# Side-chain replacements in a minibinder against a Geomicrobium protein

The target was a carboxymuconolactone decarboxylase-like domain-containing protein from an unclassified Geomicrobium, and the sequence used may be one domain of it.

Target sequence: MTRIPYATKGDTPFQQVLGTCERVMWKWVDLEEELIHYGRLSVSLKEQVRRTLAEVNSCEYCKRKGKPDELHINERQVVATGFAVVFQQLNGEIPDAVFARLQETFTNEEVVELIAWITFANASQQFGAAVKLGSET

Starting minibinder, 64 residues: DPEKDMQARLEMARILMKEGLENVARVALSNFYKFMKANADFFSKEDLEEFKKRAEEILKEENQ

Modelled complex:
């Protein structure tokens, strides 16, 4: 069972739980829209990062929104998802070799965008995990 | 770009193993083997054996 009642505001289960704090929820939605759709990194790459993080963040709702594509991702997606797992597992304490490998594939602007997306996705998924979002049965 | 994708998968797995993230590295290698099987037609028999050798070396590095 999800630990917090669903509010009436919001379009998704995540938003409806966060919607108990409605003003916070709308700011969260606005930031998510900006991080997903604006910038140099493709929506496809950001989605693969999100899916990869969902597997390690223990959010059942997040995992049900799609599984990582293990077969049809390119070099940029392989490096970005690998980096995301390192980030999550080591709480942002990135080994120099891992960061250097990231910089071989991505520009500085892209690296900033990727880290911003990873930290946002982790926060969203940790919230979902903490309230057992999507654990109805 | 199968060659580039194979190289990235192996390189990332090796880096992960060297940094002590064995569980993550093993998942990366599992995905590498799946990718290699699905794309075997892009490579010679000799290239596939070299890729397999490199993957096995990564696993052995953790044990040393």
């Amino acid at each position: 069972m999800t630990r917090i009642p669903y509010a009436t505001k919001g379009d998704t289960p995540f938003q409806q739980v966060l919607g108990t704090c409605e003003r916070v929820m709308w700011k969260w939605v606005d930031l998510e829209e900006e991080l997903i759709h604006y910038g140099r990194l493709s929506v496809s790459l950001k989605e693969q990062v999100r899916r990869t993080l969902a597997e390690v963040n223990s959010c059942e709702y997040c995992k049900r929104k799609g599984k990582p594509d293990e077969l049809h991702i390119n070099e940029r997606q392989v490096v970005a998802t690998g980096f995301a797992v390192v980030f999550q597992q080591l709480n942002g304490e990135i080994p120099d070799a891992v960061f250097a490998r990231l910089q071989e594939t991505f520009t500085n602007e892209e690296v900033v965008e990727l880290i911003a997306w990873i930290t946002f996705a982790n926060a969203s998924q940790q919230f979902g995990a903490a309230v057992k979002l999507g654990s109805e049965t | 770009d199968p060659e580039k994708d194979m190289q990235a998968r192996l390189e990332m797995a090796r880096i992960l193993m060297k940094e002590g993230l064995e569980n993550v590295a093993r998942v990366a290698l599992s995905n590498f083997y799946k990718f290699m099987k699905a794309n075997a037609d892009f490579f010679s028999k000799e290239d596939l054996e070299e890729f397999k050798k490199r993957a096995e070396e990564i696993l052995k590095e953790e044990n040393q």

The site combined a largely hydrophobic helical surface, including target Val78, Val79, Gly82, Val86 and Val98, with a loop running from Glu70 to Asn74. Target Glu70 and Glu75 supplied negative charge, and Arg101 positive charge. The binder approached with its first two helices and the loop between them.

All structures and binding effects were predictions from computer-modelled interfaces, not measurements. Each step was compared with the incumbent, the best design up to that point.

## Glutamate 11 to arginine

Replacing binder glutamate 11 with arginine was predicted to be damaging. Glu11, in the first helix, had rested against target Arg101 and formed a salt bridge with it. The variant could not be placed with confidence, but charge reversal would plausibly turn that attraction into repulsion. The starting design remained the incumbent.

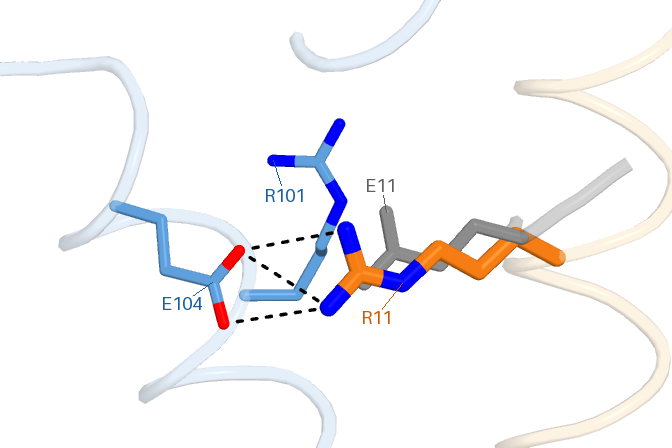
Glutamate 11 to arginine near target Arg101 and Glu104, with the old side chain gray, the new one orange and target residues blue. Throughout, dashed lines are the polar contacts of just the one model drawn; the text goes by what most predictions agree on, which may be fewer bonds.

## Leucine 21 to glutamine

Changing leucine 21 to glutamine decreased predicted affinity. From the loop between the binder's helices, the leucine had reached target Val86 and Leu90. No reliable binding geometry emerged for the variant. A polar amide was probably a poor partner for these hydrocarbon side chains, which offer it no hydrogen bonds, and Leu21 was retained.

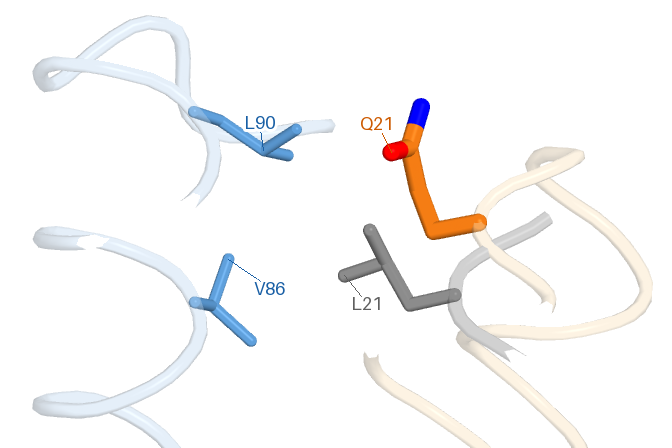
Leucine 21 to glutamine beside target Val86 and Leu90.

## Aspartate 5 to glutamate

The replacement of aspartate 5 with glutamate scored below the incumbent in silico. Asp5, early in the first helix, had touched target Asn74 and hydrogen-bonded to the backbone of Glu75. The variant's position on the target was uncertain. Glutamate kept a negative charge near Glu75 while adding length, which may have suited this close approach to the backbone poorly. It was discarded.

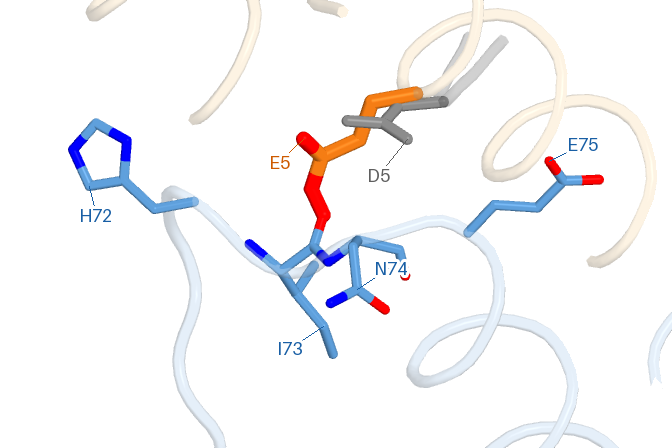
Aspartate 5 to glutamate with target His72, Ile73, Asn74 and Glu75.

## Asparagine 31 to arginine

Exchanging asparagine 31 for arginine was predicted to be deleterious. Asn31 lay in the second helix against target Glu70, so a positive charge might have seemed complementary. Yet the model found no convincing arrangement for the complex, and the original contact did not explain the loss. The position may favor a compact, neutral side chain; asparagine stayed.

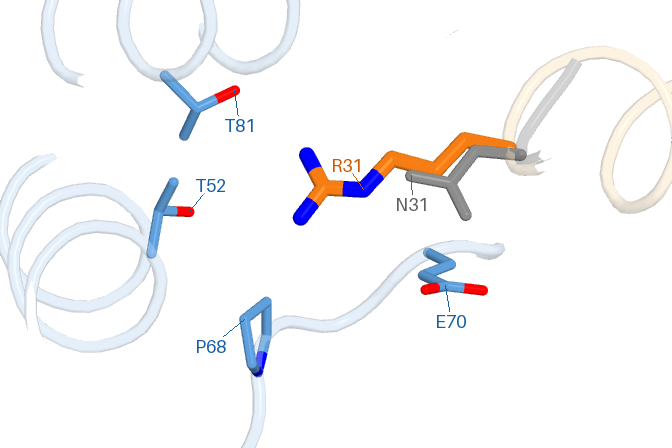
Asparagine 31 to arginine among target Thr52, Pro68, Glu70 and Thr81.

## Methionine 12 to leucine

With methionine 12 changed to leucine, the design underperformed in silico. Met12 had extended from the first helix onto target Val79 and Gly82, where the absence of a glycine side chain leaves room for a neighbor. Leucine preserved hydrophobicity but gave no dependable pose. Its shorter, branched shape may have fitted less well than flexible methionine, which was kept.

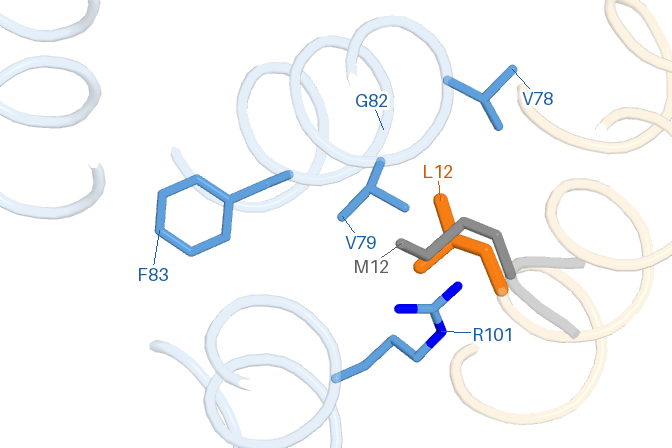
Methionine 12 to leucine with target Val78, Val79, Gly82, Phe83 and Arg101.

## Phenylalanine 35 to aspartate

Predicted affinity decreased when phenylalanine 35 became aspartate. The ring, on the second helix, had only grazed target Leu71, so lost contact alone seemed an insufficient explanation. The variant's binding mode was unresolved, but a carboxylate beside a leucine, and near acidic Glu70, would probably be unfavorable. The incumbent stood.

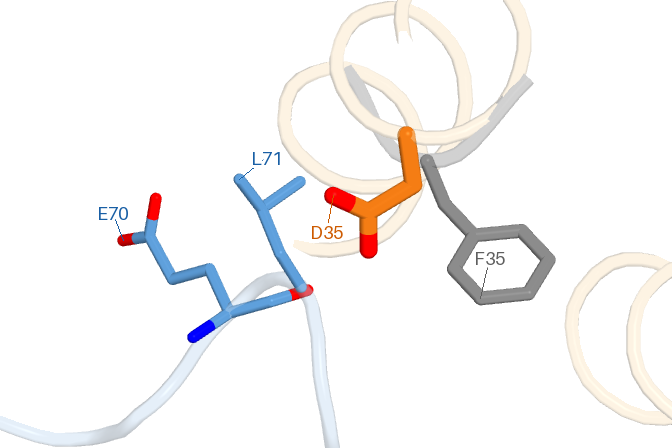
Phenylalanine 35 to aspartate near target Glu70 and Leu71, with the variant superimposed on the earlier design's pose.

## Methionine 12 to aspartate

Replacing methionine 12 with aspartate was predicted to be severely damaging, and the change was rejected. No credible complex was obtained. Where methionine had covered target Val79 and Gly82, aspartate offered a short, charged group that is costly to remove from water. Losing hydrophobicity as well as reach could explain why it fared worse than leucine.

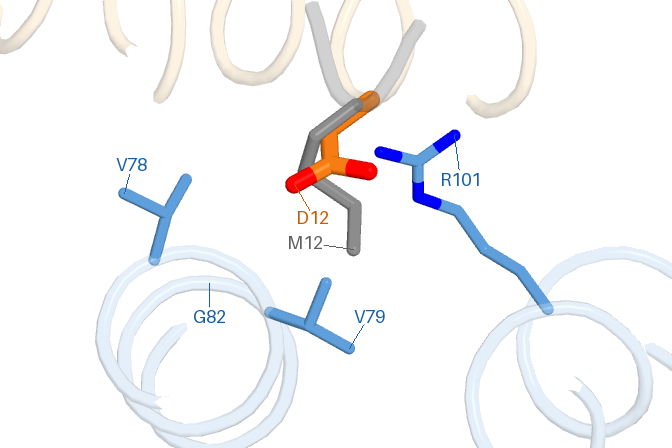
Methionine 12 to aspartate with target Val78, Val79, Gly82 and Arg101.

## Alanine 8 to arginine

The change from alanine 8 to arginine scored below the incumbent in the predictions. The alanine methyl group had sat directly against target Glu75. Although arginine can pair with glutamate, the variant had no well-defined placement. The first helix probably lay too close to the target here to admit so large a side chain, and Ala8 remained.

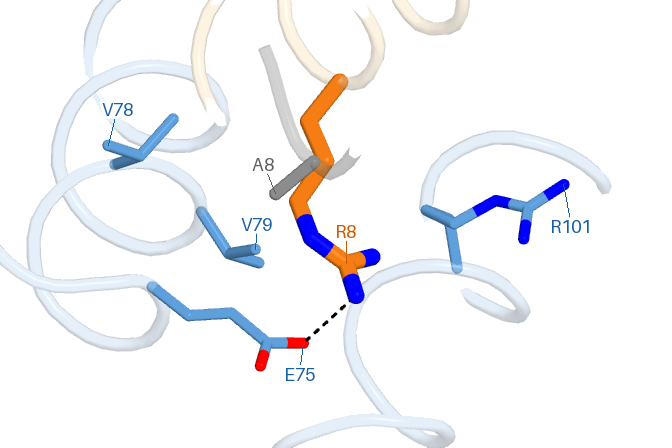
Alanine 8 to arginine with target Glu75, Val78, Val79 and Arg101.

## Methionine 12 to isoleucine

Substituting isoleucine for methionine 12 was predicted to be deleterious and was not carried forward. The model could not settle on how this variant bound. Together with the leucine and aspartate results, this suggested that the surface around target Val79 and Gly82 favored a side chain that was long and unbranched as well as nonpolar.

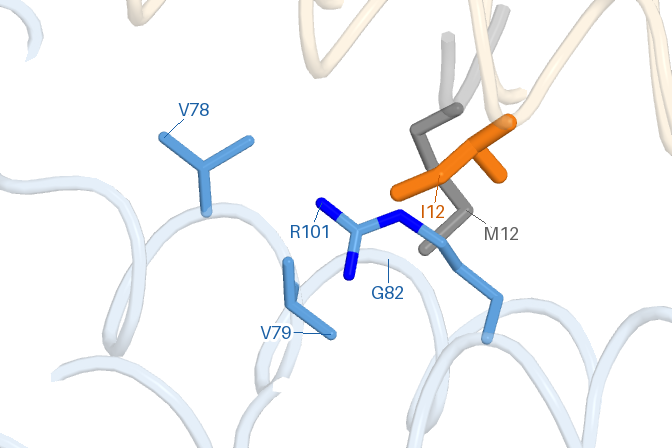
Methionine 12 to isoleucine beside target Val78, Val79, Gly82 and Arg101.

## Glutamate 19 to aspartate

Shortening glutamate 19 to aspartate decreased predicted affinity. Glu19, at the end of the first helix, had leaned on target Pro95, and the variant's pose was left in doubt. Since the charge was unchanged, the missing methylene may have mattered, either for reaching the proline ring or because aspartate supports a helix less well. Glutamate was retained.

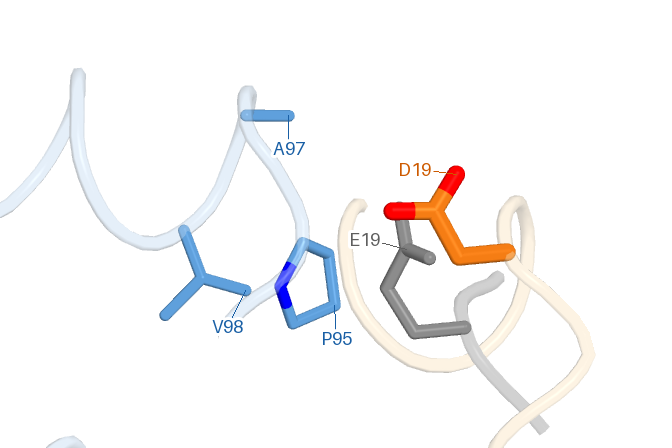
Glutamate 19 to aspartate near target Pro95, Ala97 and Val98.

## Isoleucine 15 to aspartate

The design with isoleucine 15 replaced by aspartate underperformed by a wide margin in silico. Ile15, in the first helix, had made a hydrophobic contact with target Val98. With no trustworthy pose for the variant, the likeliest explanation was the exchange of that contact for a poorly hydrated charge, for which nearby Arg101 apparently did not compensate. The starting design was still the incumbent.

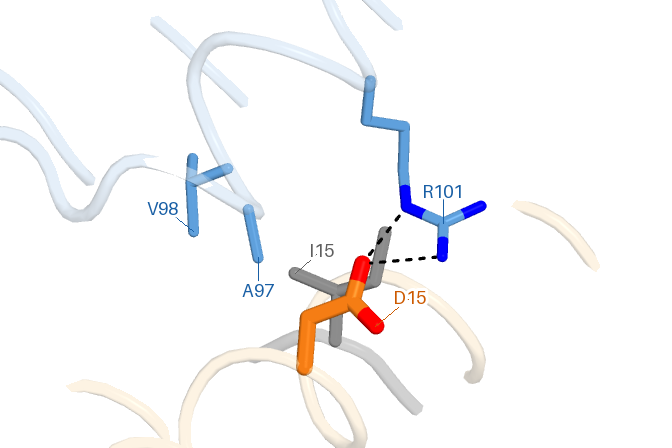
Isoleucine 15 to aspartate with target Ala97, Val98 and Arg101.

## Aspartate 5 to threonine

Replacing aspartate 5 with threonine was predicted to be strongly advantageous. Whereas aspartate had engaged target Asn74 and the Glu75 backbone, threonine lay against Ile73 and hydrogen-bonded to its backbone. Elsewhere, binder Lys4 settled against Glu75 and Phe35 against Ile73, while Arg9 gained a salt bridge to Glu70 and Lys34 lost one.

Threonine offers a hydroxyl and a methyl group without charge. Given the glutamate result, a short, neutral residue appeared to suit this acidic neighborhood. The Thr5 design became the incumbent.

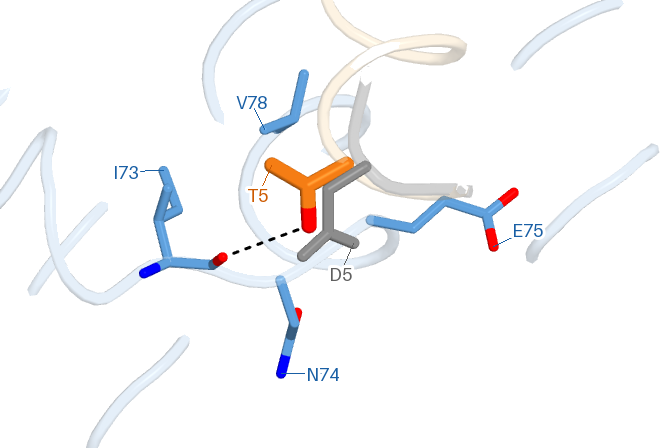
Aspartate 5 to threonine with target Ile73, Asn74, Glu75 and Val78.

## Phenylalanine 35 to valine

Changing phenylalanine 35 to valine was predicted to be neutral. In the new incumbent the ring touched target Leu71 and Ile73; valine reached only Leu71. Binder Thr5 traded its Ile73 interactions for contact with Glu75, from which Ala8 withdrew. Meanwhile Arg9 hydrogen-bonded to the Leu71 backbone and Met12 met Val79.

These shifts may have offset one another. Considered alongside aspartate, valine suggested that nonpolar character mattered more here than an aromatic ring. With no clear gain, Phe35 was kept.

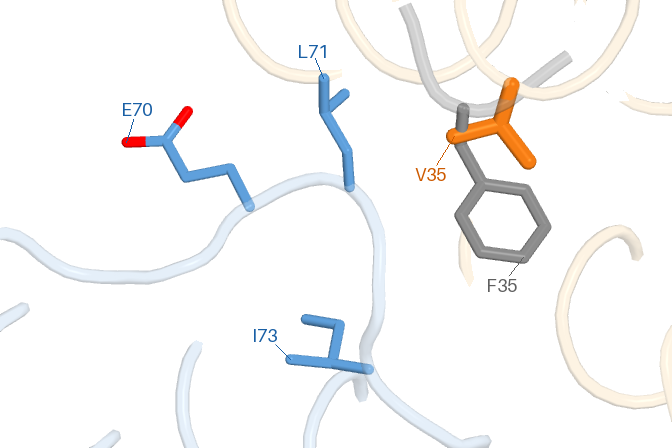
Phenylalanine 35 to valine beside target Glu70, Leu71 and Ile73.

## Arginine 9 to phenylalanine

Predicted affinity increased greatly when arginine 9 became phenylalanine. Arg9, in the first helix, had formed a salt bridge with target Glu70, hydrogen-bonded to its backbone and touched Val78. Phenylalanine gave up the polar interactions and lay against both Ile73 and Val78. In the second helix, Asn23 gained a hydrogen bond to target Gln89 as Val24 lost contact with it, Ala38 met Leu71, and Asn39 hydrogen-bonded to the Leu71 backbone.

Covering hydrophobic surface was probably worth more than the ion pair, which had to compete with water, although the second helix's new contacts may also have contributed. The design carrying Thr5 and Phe9 became the incumbent.

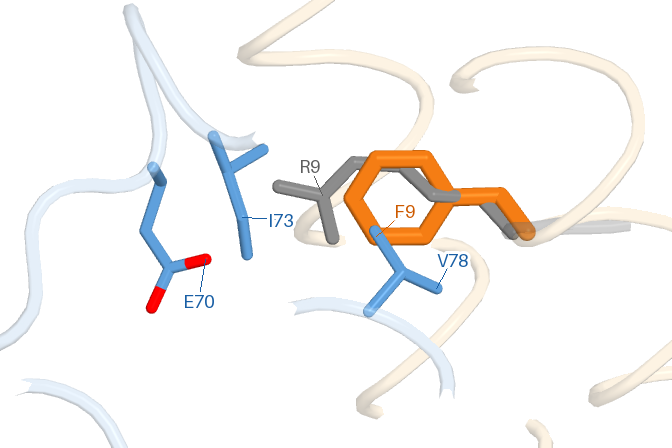
Arginine 9 to phenylalanine with target Glu70, Ile73 and Val78.

## Asparagine 31 to aspartate

The replacement of asparagine 31 with aspartate was predicted to be highly deleterious. The neutral amide had rested on target Glu70, whereas aspartate brought a negative charge close to it. Binder Lys34 regained its salt bridge to Glu70, but this apparently could not offset the repulsion. Because size hardly changed, charge was the probable cause. Asn31 stayed, having been preferred to both an acidic and a basic residue.

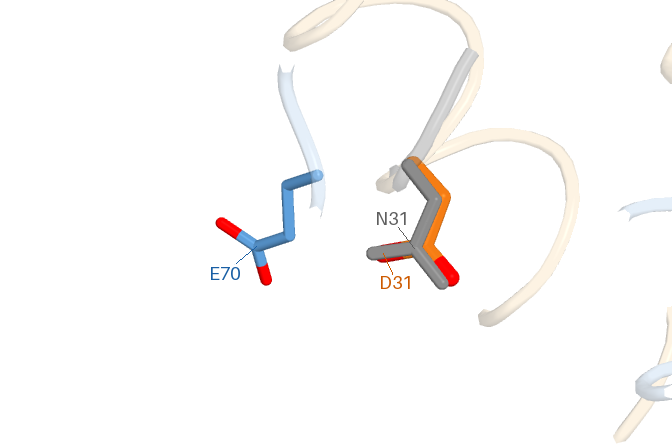
Asparagine 31 to aspartate beside target Glu70.

## Alanine 38 to glycine

Changing alanine 38 to glycine was predicted to be tolerated, scoring about level with the incumbent. The alanine methyl group, in the second helix, had rested on target Leu71, which glycine only brushed. Binder Lys34 moved against Glu70 and formed a salt bridge, while Asn31 lost contact with that residue. The methyl contact was perhaps minor, or was compensated by this rearrangement. Ala38 was retained.

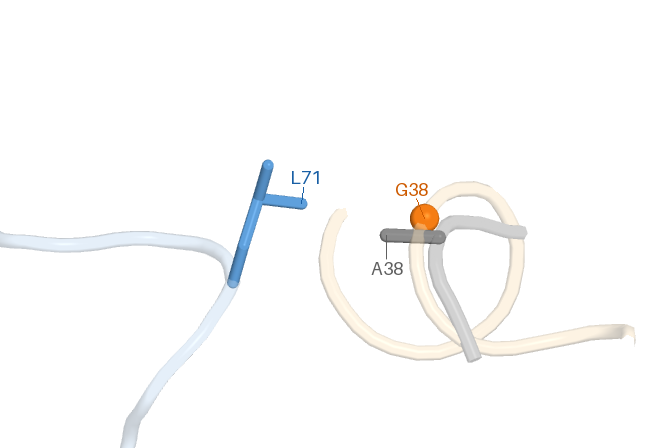
Alanine 38 to glycine beside target Leu71.

## The resulting design

The best design carried aspartate 5 to threonine and arginine 9 to phenylalanine. It scored far above the starting design in silico, and its interface was modelled with confidence.

Final sequence: DPEKTMQAFLEMARILMKEGLENVARVALSNFYKFMKANADFFSKEDLEEFKKRAEEILKEENQ

In this complex, binder Thr5 touched target Ile73 and Asn74 and hydrogen-bonded to the Glu75 backbone, so its backbone partner varied between models.

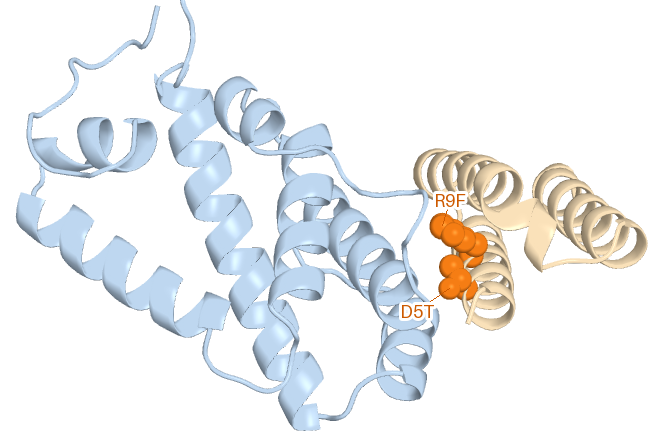
The whole final complex, with the target pale blue, the binder pale orange and side chains that differ from the start as orange spheres.

## What the predictions favored

The predictions favored a hydrophobic face on the binder's first helix: phenylalanine at 9 against target Ile73 and Val78, unbranched methionine at 12 over Gly82, and isoleucine at 15 against Ala97, Val98 and Arg101. Leucine at 21 extended this coverage to Val86 and Leu90. Small, uncharged residues were preferred near target Glu75, with threonine at 5 and alanine at 8. Glutamate suited position 11, paired with Arg101, and position 19, against Pro95.

On the second helix, neutral asparagine was favored at 31 beside target Glu70. Position 35 accepted either phenylalanine or valine against Leu71, and position 38 either alanine or glycine.

The predictions argued most strongly against aspartate at 12, 15 and 31, where it faced hydrophobic surface or a like charge. They also disfavored acidic residues at 5 and 35, branching at 12, shortening at 19, a polar amide at 21, and arginine at 8, 9, 11 and 31, even where a target glutamate lay nearby.